Antibody Fv design against a DUF1844 domain-containing protein

The target is a DUF1844 domain-containing protein from Actinomycetota, possibly a single domain of it. The site combines a largely nonpolar helical surface with an adjoining acidic loop.

Target sequence: MSGTSSDEARDIAEVPAVEVINTVAVHLLSAAAVKCGLADDPESQLDLDEARKLINALAGLVTASAPELGDHHARALRDGLRTVQLAFREASHFPDEPGKGPGEKWTGPVN

Starting Fv: VH: EVQLVESGGDLVKPGGSLKLSCAASRFTFWLFGMSWVRQTPDKRLEWVATIKAMEPETYYPDSVKGRFTISRDNAKNTLYLQMSSLRSEDTAMYYCARSRGVYMNYWGQGTSVTVSS VL: DVVMTQTPLSLPVSLGDQASISCRSSQSLVTKKGINLLHWYLQKPGQSPKVLMYKGSDRFSGVSDRFSGSGSGTDFTLKISRVEAEDLGVYFCSQSLKYPITFGAGTKLELK

Predicted complex (target, then binder):
């Protein structure tokens, strides 16, 4: 994550709601990716129970906030959500039934 | 479905510079670590550089450290390899690869670099 | 650096044969959690490498169950139960426990 100056210290009162929501969604995506084993660390942080919780939270957040986010942000977040859902499935030795995977209560089955 | 397309390979003289690009599509690029691996004329594979997902940490073998720089532009879904002080032993096919944690699960088609007088 | 040694370097076979490829590392590839960071890639003629097996014995998605990986620590084996034409190419082992990431020299699986 780049941040080449002190602009990371923006006053939250000055931050639009859509940016706050997007930032939280990106953190959920990042954490879910790590728990799905996507980190480049020999001592992998794979933990599918934790990944499931994070993906479920992300799917709910994106579903609830899509109207406020606008097309660009919502599409990017849905693409990221799909990515971690597929990574979760790939890491599972016994995959969930279609519609039963993490986040699929909100997204439907992931292809 | 994952797509990785390298470009920028060329014929260059020793001591020259070259920048390789790898266009990534059909996956959420910033969630994945990325690597460059080269295949020398004797068909051996040599890891060249890795850039981690999410954090901008980079790693290199001693053979290229100080001469090569891996970077990425997540907004453009593009991975780069800046090469300088090129030597004849840098002649190879250069592949970009997507990491799944600690192994490279998708590789591009490669771009050819030749360093010759 | 961790040195990866593959044997044989060339493995002539007939279709339907069983094939076995060895990979040895100069250092143990086991993590503190007991995971072997040894991976297998296949490069078919005219193609780039593709992952075949990871973490010693796990098959990548879509890889036939004719492939199996075994071993631990420093000695690893890839077996093909019945060689098919689509299996021909060069097999590389690789370790990712320690930087620099290193590869074996390759084993060329080819028809007699």
């Amino acid at each position: 994550m780049s941040g080449t100056s002190s602009d990371e210290a923006r006053d939250i009162a000055e931050v639009p709601a859509v940016e706050v929501i997007n930032t939280v969604a990106v953190h959920l995506l990042s954490a879910a990716a790590v728990k799905c084993g996507l980190a480049d660390d020999p001592e992998s942080q794979l933990d599918l129970d934790e990944a499931r919780k994070l993906i479920n939270a992300l799917a709910g957040l994106v579903t609830a906030s899509a109207p406020e986010l606008g097309d660009h942000h919502a599409r990017a977040l849905r693409d990221g959500l799909r990515t971690v859902q597929l990574a979760f499935r790939e890491a599972s030795h016994f995959p969930d039934e279609p519609g039963k995977g993490p986040g699929e209560k909100w997204t439907g089955p992931v292809n | 479905e994952v797509q990785l397309v390298e470009s920028g390979g060329d014929l260059v003289k020793p001591g020259g510079s070259l920048k390789l690009s790898c266009a990534a599509s059909r996956f959420t690029f910033w969630l994945f670590g990325m690597s460059w691996v080269r295949q020398t004329p004797d068909k051996r594979l040599e890891w060249v550089a890795t850039i981690k997902a999410m954090e901008p940490e980079t790693y290199y073998p001693d053979s290229v450290k100080g001469r090569f720089t891996i970077s990425r532009d997540n907004a453009k879904n593009t991975l780069y390899l800046q090469m300088s002080s090129l030597r004849s032993e840098d002649t190879a096919m250069y592949y970009c690869a997507r990491s799944r944690g600690v192994y490279m699960n998708y590789w591009g088609q490669g771009t050819s670099v030749t360093v010759s007088s | 650096d961790v040195v990866m040694t593959q044997t044989p370097l060339s493995l002539p076979v007939s279709l339907g044969d069983q094939a076995s490829i060895s990979c040895r590392s100069s250092q143990s590839l086991v993590t503190k959690k007991g995971i072997n960071l040894l991976h297998w890639y296949l490069q078919k003629p005219g193609q780039s490498p593709k992952v075949l097996m990871y973490k010693g014995s796990d098959r990548f998605s879509g890889v036939s169950d004719r492939f199996s990986g075994s071993g631990s620590g420093t000695d690893f084996t890839l077996k093909i139960s019945r060689v098919e034409a689509e299996d021909l190419g060069v097999y590389f082992c690789s370790q990712s426990l320690k930087y620099p990431i290193t590869f074996g020299a390759g084993t060329k699986l080819e028809l007699k």

Binder residues are marked HC (heavy chain) or LC (light chain), and unmarked residues belong to the target. Numbering is sequential along each chain, not by an antibody scheme. All structures and binding effects here are computed rather than measured.

Step 1. The binder is modified through HC p.Glu55Phe/LC p.Lys33Arg, and its predicted affinity falls. In the starting design, HC Glu55 has no stable target contact, while LC Lys33 hydrogen-bonds to the Ser44 backbone. The variant cannot be placed reliably, so contacts do not explain the loss.

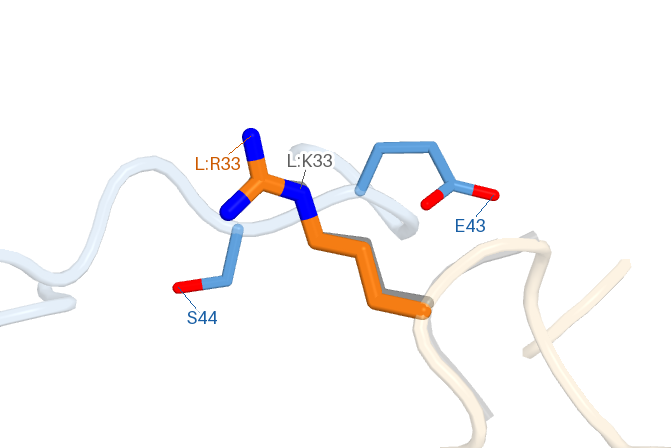
LC p.Lys33Arg overlaid on the earlier pose, with the old side chain gray, the new one orange, and target residues Glu43 and Ser44 blue. In every panel, a dashed line is a polar contact in that particular model; only those that persist from model to model count as bonds in the text.

Step 2. Given HC p.Met34Thr/LC p.Asp58Asn, the model expects greatly improved binding, and this becomes the running best. LC Asp58 only grazes His93, and neither new residue holds a target contact. Elsewhere, HC Met54 gains packing against Ala33 and Leu38, and LC Lys33 against Gln45, while HC Arg100 loses its packing against Glu90. The benefit is probably indirect, and neither substitution can be credited alone.

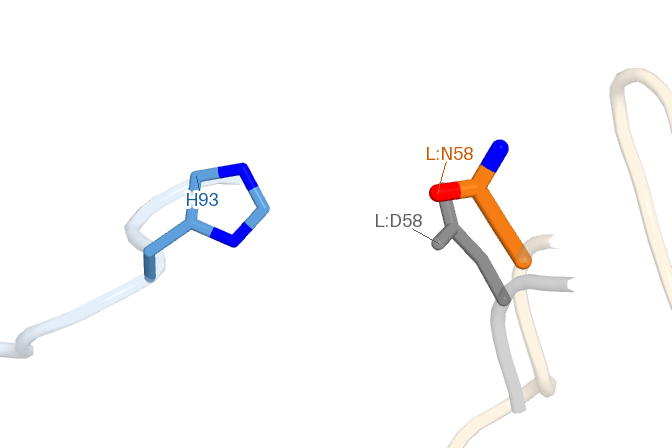
LC p.Asp58Asn beside target His93.

Step 3. Summary for HC p.Gly101Trp/LC p.Leu97Arg: a large predicted setback. HC Gly101, in CDR-H3, forms a backbone-to-backbone hydrogen bond with Gly37. Tryptophan instead bonds through its backbone to Asp40 and rests against Ala91, while LC Arg97 forms a salt bridge with Glu43. However, HC Thr28 loses its bond to Asp79 and its packing against Thr83, and HC Lys52 leaves Asp40. The added bulk may shift the binder, buying new contacts at the expense of existing ones.

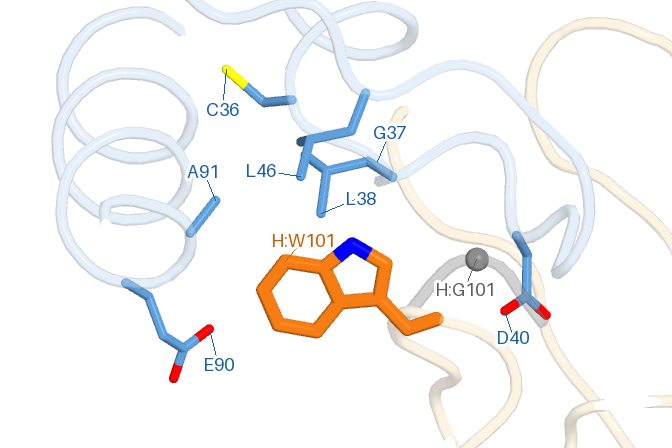
HC p.Gly101Trp with target Gly37, Asp40 and Ala91.

Step 4. With HC p.Gly101Ile/LC p.Lys33Thr, predicted affinity falls sharply. The glycine bonded to Gly37 and the lysine lying against Gln45 are both replaced, and no dependable pose emerges. As in step 3, CDR-H3 may need glycine's small size or backbone freedom, though neither step isolates that substitution.

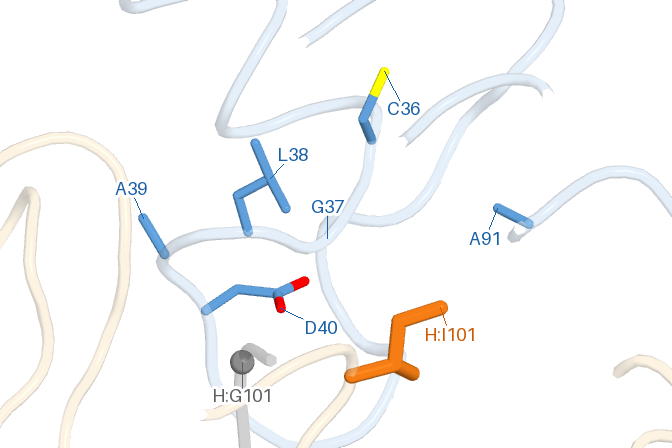
HC p.Gly101Ile with target Cys36, Gly37 and Leu38.

Step 5. Given HC p.Leu31Asn/LC p.Ile35Phe, the model expects much weaker binding. HC Leu31, in CDR-H1, nestles against Leu29 and Thr83, whereas LC Ile35 only brushes Gln45. The variant's placement is uncertain, but a polar amide plausibly suits this helical patch less well than leucine does.

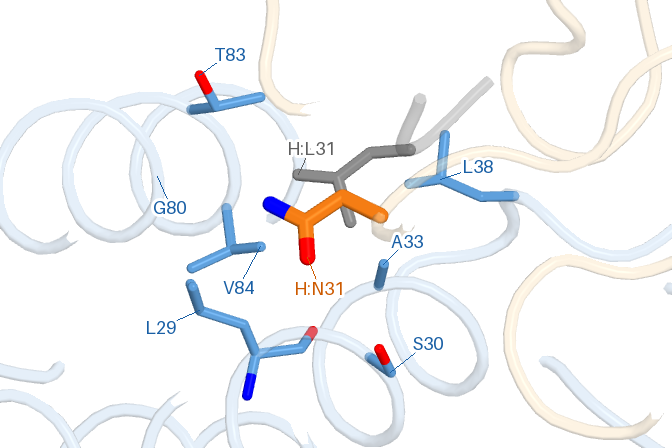
HC p.Leu31Asn with target Leu29, Thr83 and Val84.

Step 6. Summary for HC p.Thr50Ser/LC p.Thr31Leu: a major setback in modelled binding. HC Thr50 lies at the edge of Asp40, and LC Thr31 sits against Glu43. No convincing complex results. Leucine may be too large and nonpolar beside the acidic loop, but the serine could also contribute.

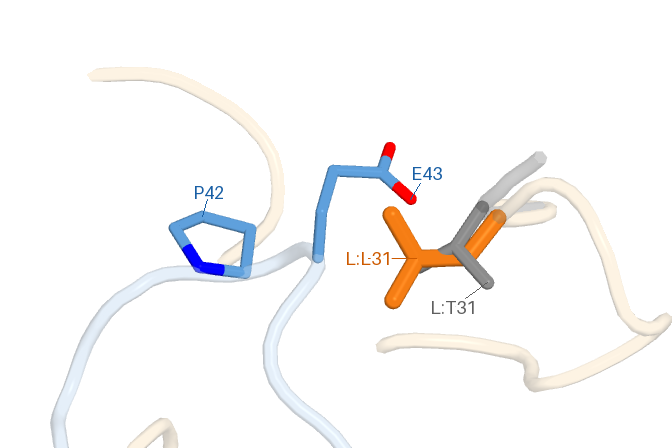
LC p.Thr31Leu overlaid on the earlier pose, with target Pro42 and Glu43.

Step 7. The binder is modified through HC p.Met54Ile, and its computed affinity falls. In CDR-H2, HC Met54 spreads across Ser30, Ala33, Val34 and Leu38, whereas isoleucine only skims Ser30, Ala33 and Val34. The shorter, branched side chain seems to reach this surface less easily than flexible methionine.

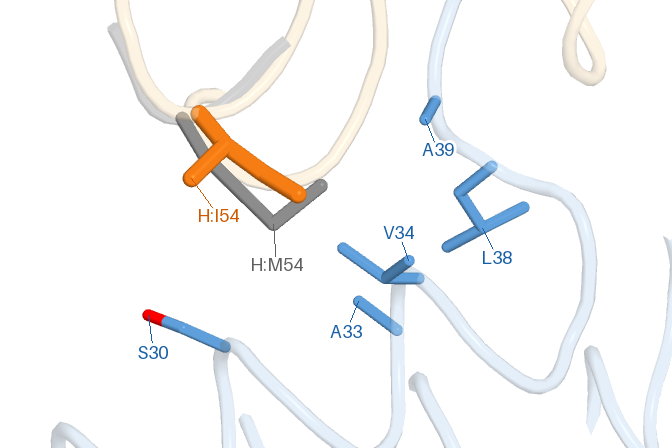
HC p.Met54Ile with target Ser30, Ala33, Val34 and Leu38.

Step 8. Given LC p.Gly56Ala, the model expects essentially unaltered binding. This CDR-L2 position makes no lasting target contact with or without the added methyl group. The step 2 design remains the running best.

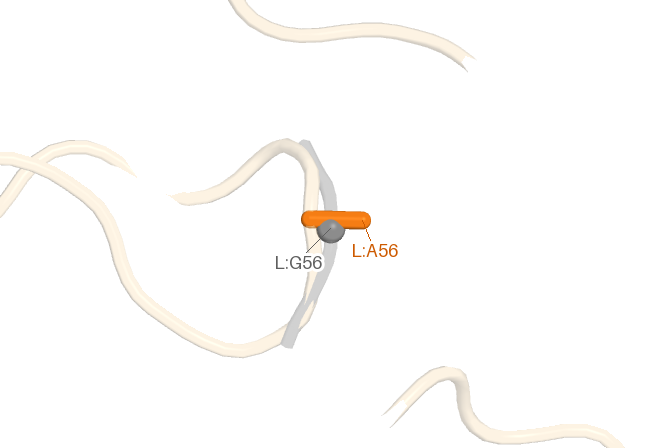
LC p.Gly56Ala, with no target residue close enough to draw.

Step 9. Summary for HC p.Met54Ile/HC p.Glu57Lys: a predicted improvement, and both are carried forward. HC Ile54 packs against Ser30 and Val34, while HC position 57 has no stable contact before or after. HC Lys52 moves from Asp40 to Asp41, HC Tyr59 hydrogen-bonds to Asp41, and LC Lys33 trades Gln45 for the Ser44 backbone. HC Thr28 loses its packing against Thr83. Since the isoleucine alone is unfavorable in step 7, the gain points to HC Lys57, whose reversed charge may complement the acidic loop from a distance.

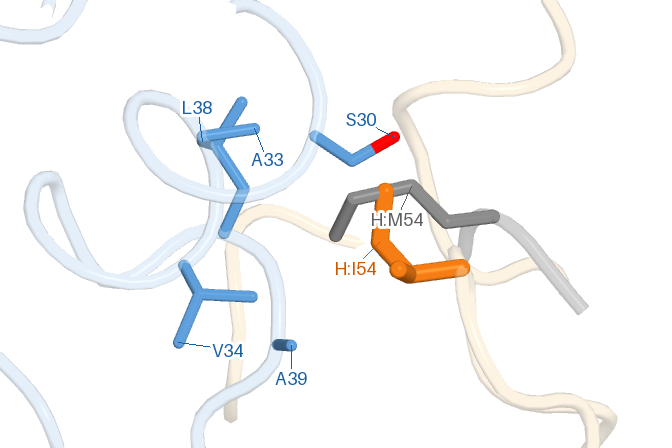
HC p.Met54Ile with target Ser30, Ala33 and Val34.

Step 10. With HC p.Tyr103Arg/LC p.Tyr99Trp, predicted affinity drops steeply. HC Tyr103 hydrogen-bonds to Glu90, and LC Tyr99 lightly touches Asp41. Arginine could in principle pair with Glu90, yet the variant finds no reliable pose. Either replacement may fit poorly, and the contacts cannot say which.

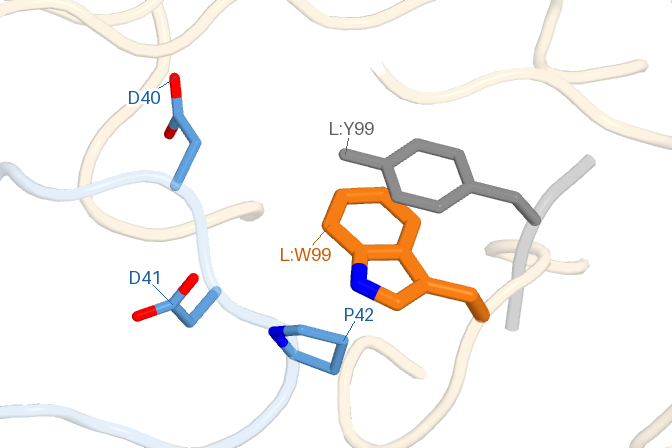
LC p.Tyr99Trp with target Asp40, Asp41 and Pro42.

Step 11. Given HC p.Pro56Asp, the model expects greatly diminished binding. Neither residue engages the target steadily, but their CDR-H2 neighbors change. HC Lys52 returns from Asp41 to Asp40, HC Tyr59 loses its bond to Asp41, and HC Ile54 leaves Val34. Removing proline may loosen the turn, and added negative charge may work against the acidic loop, mirroring step 9.

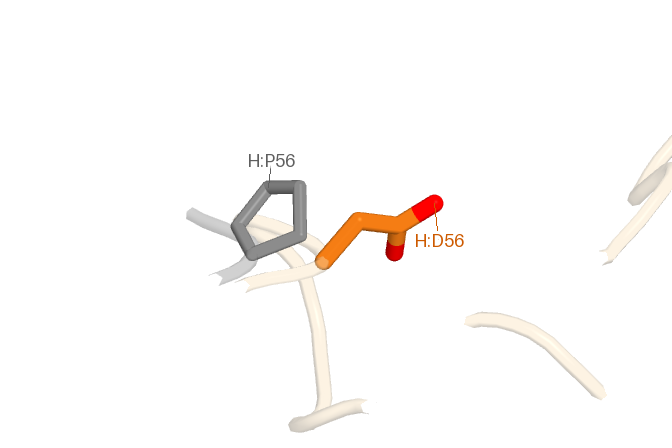
HC p.Pro56Asp, with no target residue within drawing range.

Step 12. Summary for HC p.Phe29Leu: a predicted improvement and the new running best. Neither side chain has a steady target contact, so the smaller one probably lets CDR-H1 settle differently. The backbones of HC Arg26 and HC Thr28 gain hydrogen bonds to Arg82 and Thr83 respectively, and HC Thr28 also bonds to the Gly80 backbone. These gains apparently outweigh HC Lys52 and HC Tyr59 leaving Asp41 and HC Ile54 leaving Val34.

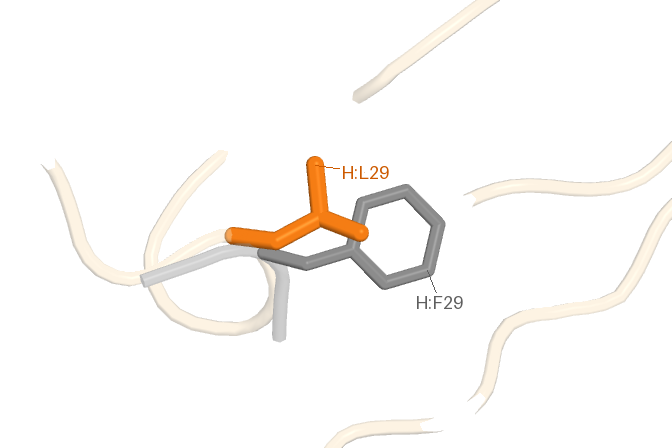
HC p.Phe29Leu, with no target residue near enough to show.

Step 13. The binder is modified through HC p.Leu31Arg, and its predicted affinity falls sharply. The leucine that fits against Leu29 and Thr83 gives way to a long, charged side chain, and the complex cannot be modelled with confidence. This lone substitution supports the inference from step 5 that the patch prefers a nonpolar partner.

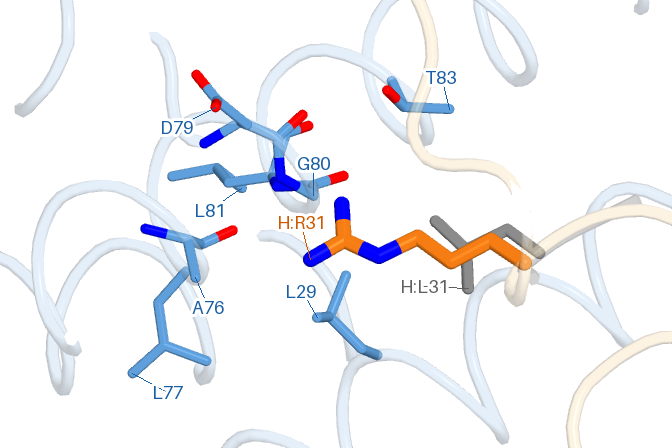
HC p.Leu31Arg overlaid on the earlier pose, with target Leu29, Gly80 and Thr83.

Step 14. Given HC p.Phe32Pro/LC p.Leu37Asn, the model expects far weaker binding. HC Phe32 covers Leu38 and Thr83, while proline scarcely reaches Leu38. LC Leu37 rests against Pro42, a contact that asparagine does not keep. New packing appears for HC Phe27 against Thr83 and HC Ala53 against Ala39, but HC Arg26 approaches the like-charged Arg82. Lost hydrophobic contact on both chains is a likely cause, perhaps compounded by repulsion.

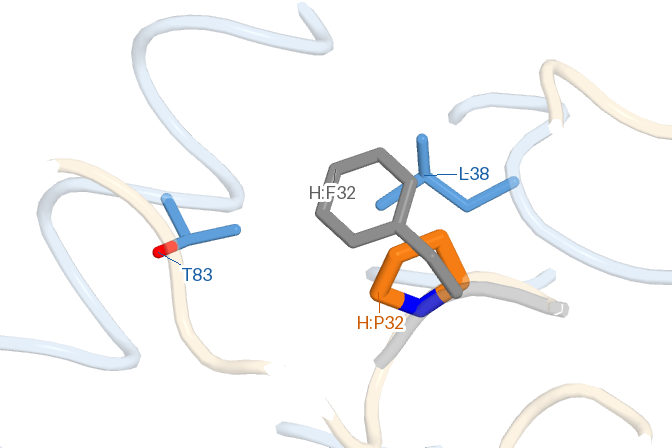
HC p.Phe32Pro with target Leu38 and Thr83.

Step 15. Summary for HC p.Leu31Lys/HC p.Asn105Asp: a large computed setback. HC Asn105 has no persistent target contact, while HC Leu31, the partner of Leu29 and Thr83, is again exchanged for a charged residue. No trustworthy pose results. This agrees with step 13, although the aspartate may add to the loss.

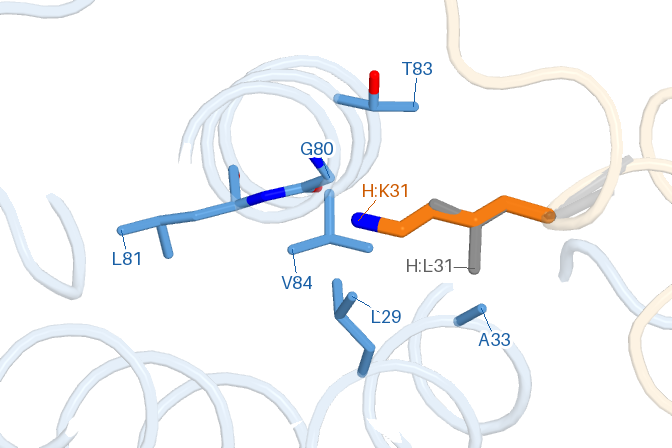
HC p.Leu31Lys overlaid on the earlier pose, with target Leu29, Ala33 and Thr83.

Step 16. With HC p.Thr28Ser/LC p.Lys32His, modelled affinity falls. HC Ser28 keeps the hydrogen bonds to Gly80 and Thr83 but, lacking threonine's methyl group, no longer packs against Thr83. The backbone bond from LC Lys32 to Glu43 disappears with histidine, and LC Leu37 leaves Pro42 as LC Ile35 meets Glu43. Either chain could account for the decline.

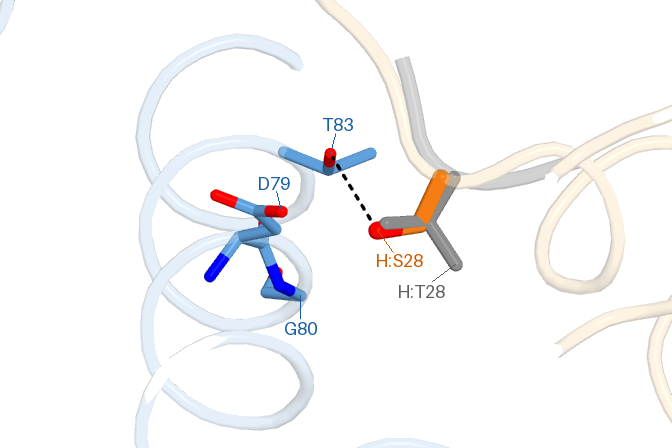
HC p.Thr28Ser with target Asp79, Gly80 and Thr83.

Step 17. Given HC p.Leu31Glu/HC p.Arg100Phe, the model expects severely diminished binding. HC Arg100 hydrogen-bonds to the backbones of Cys36 and Ala87, lies against Leu38 and Ala87, and forms a salt bridge with Glu90. Phenylalanine cannot supply those polar interactions, and glutamate puts a charge where leucine meets Leu29 and Thr83. The pose is unresolved, and both substitutions are plausible causes.

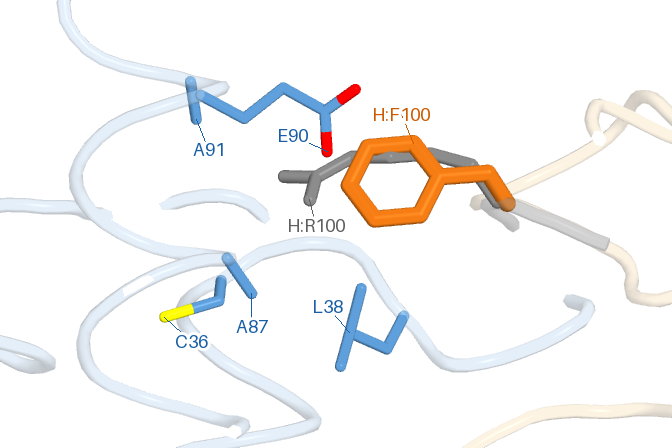
HC p.Arg100Phe overlaid on the earlier pose, with target Cys36, Ala87 and Glu90.

The overall best is the step 12 design, carrying HC p.Phe29Leu/HC p.Met34Thr/HC p.Met54Ile/HC p.Glu57Lys/LC p.Asp58Asn. Its interface is confidently modelled, and its predicted binding is far better than that of the starting Fv.

Final Fv: VH: EVQLVESGGDLVKPGGSLKLSCAASRFTLWLFGTSWVRQTPDKRLEWVATIKAIEPKTYYPDSVKGRFTISRDNAKNTLYLQMSSLRSEDTAMYYCARSRGVYMNYWGQGTSVTVSS VL: DVVMTQTPLSLPVSLGDQASISCRSSQSLVTKKGINLLHWYLQKPGQSPKVLMYKGSNRFSGVSDRFSGSGSGTDFTLKISRVEAEDLGVYFCSQSLKYPITFGAGTKLELK

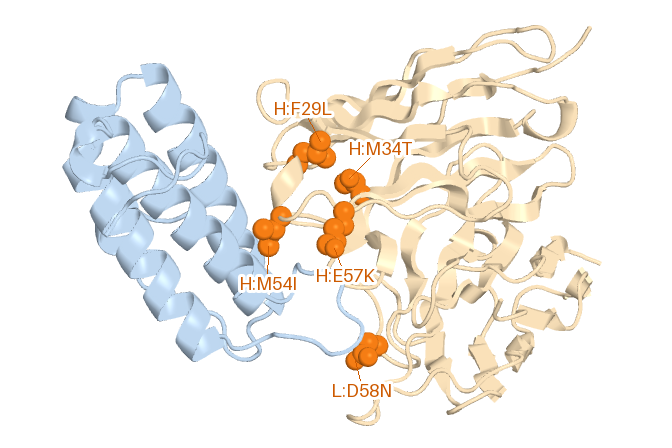
The final complex, with the target pale blue, the binder pale orange, and side chains that differ from the start as orange spheres.

Against the target's helices, the predictions favor a hydrophobic CDR-H1, with HC Trp30 against Val26 and Leu29, HC Leu31 against Leu29 and Thr83, and HC Phe32 between Thr83 and the loop's Leu38. HC Thr28 adds both hydrogen bonding and packing, and a nonpolar residue at HC position 54 covers Ser30 and Ala33. In CDR-H3, they favor HC Arg100, which links the target backbone to Glu90, with the small HC Gly101 beside it. Along the acidic loop, HC Lys52 meets Asp40, LC Leu37 covers Pro42, and the LC Lys32 backbone bonds to Glu43.

The predicted gains come mainly from positions without steady target contacts: leucine at HC 29, lysine at HC 57, and the pairing of HC Thr34 with LC Asn58. The predictions disfavor polar or charged residues at HC 31 and aspartate in place of HC Pro56. On the evidence of paired substitutions only, they also disfavor bulk at HC 101 and replacing HC Phe32, HC Arg100, HC Tyr103 or LC Leu37.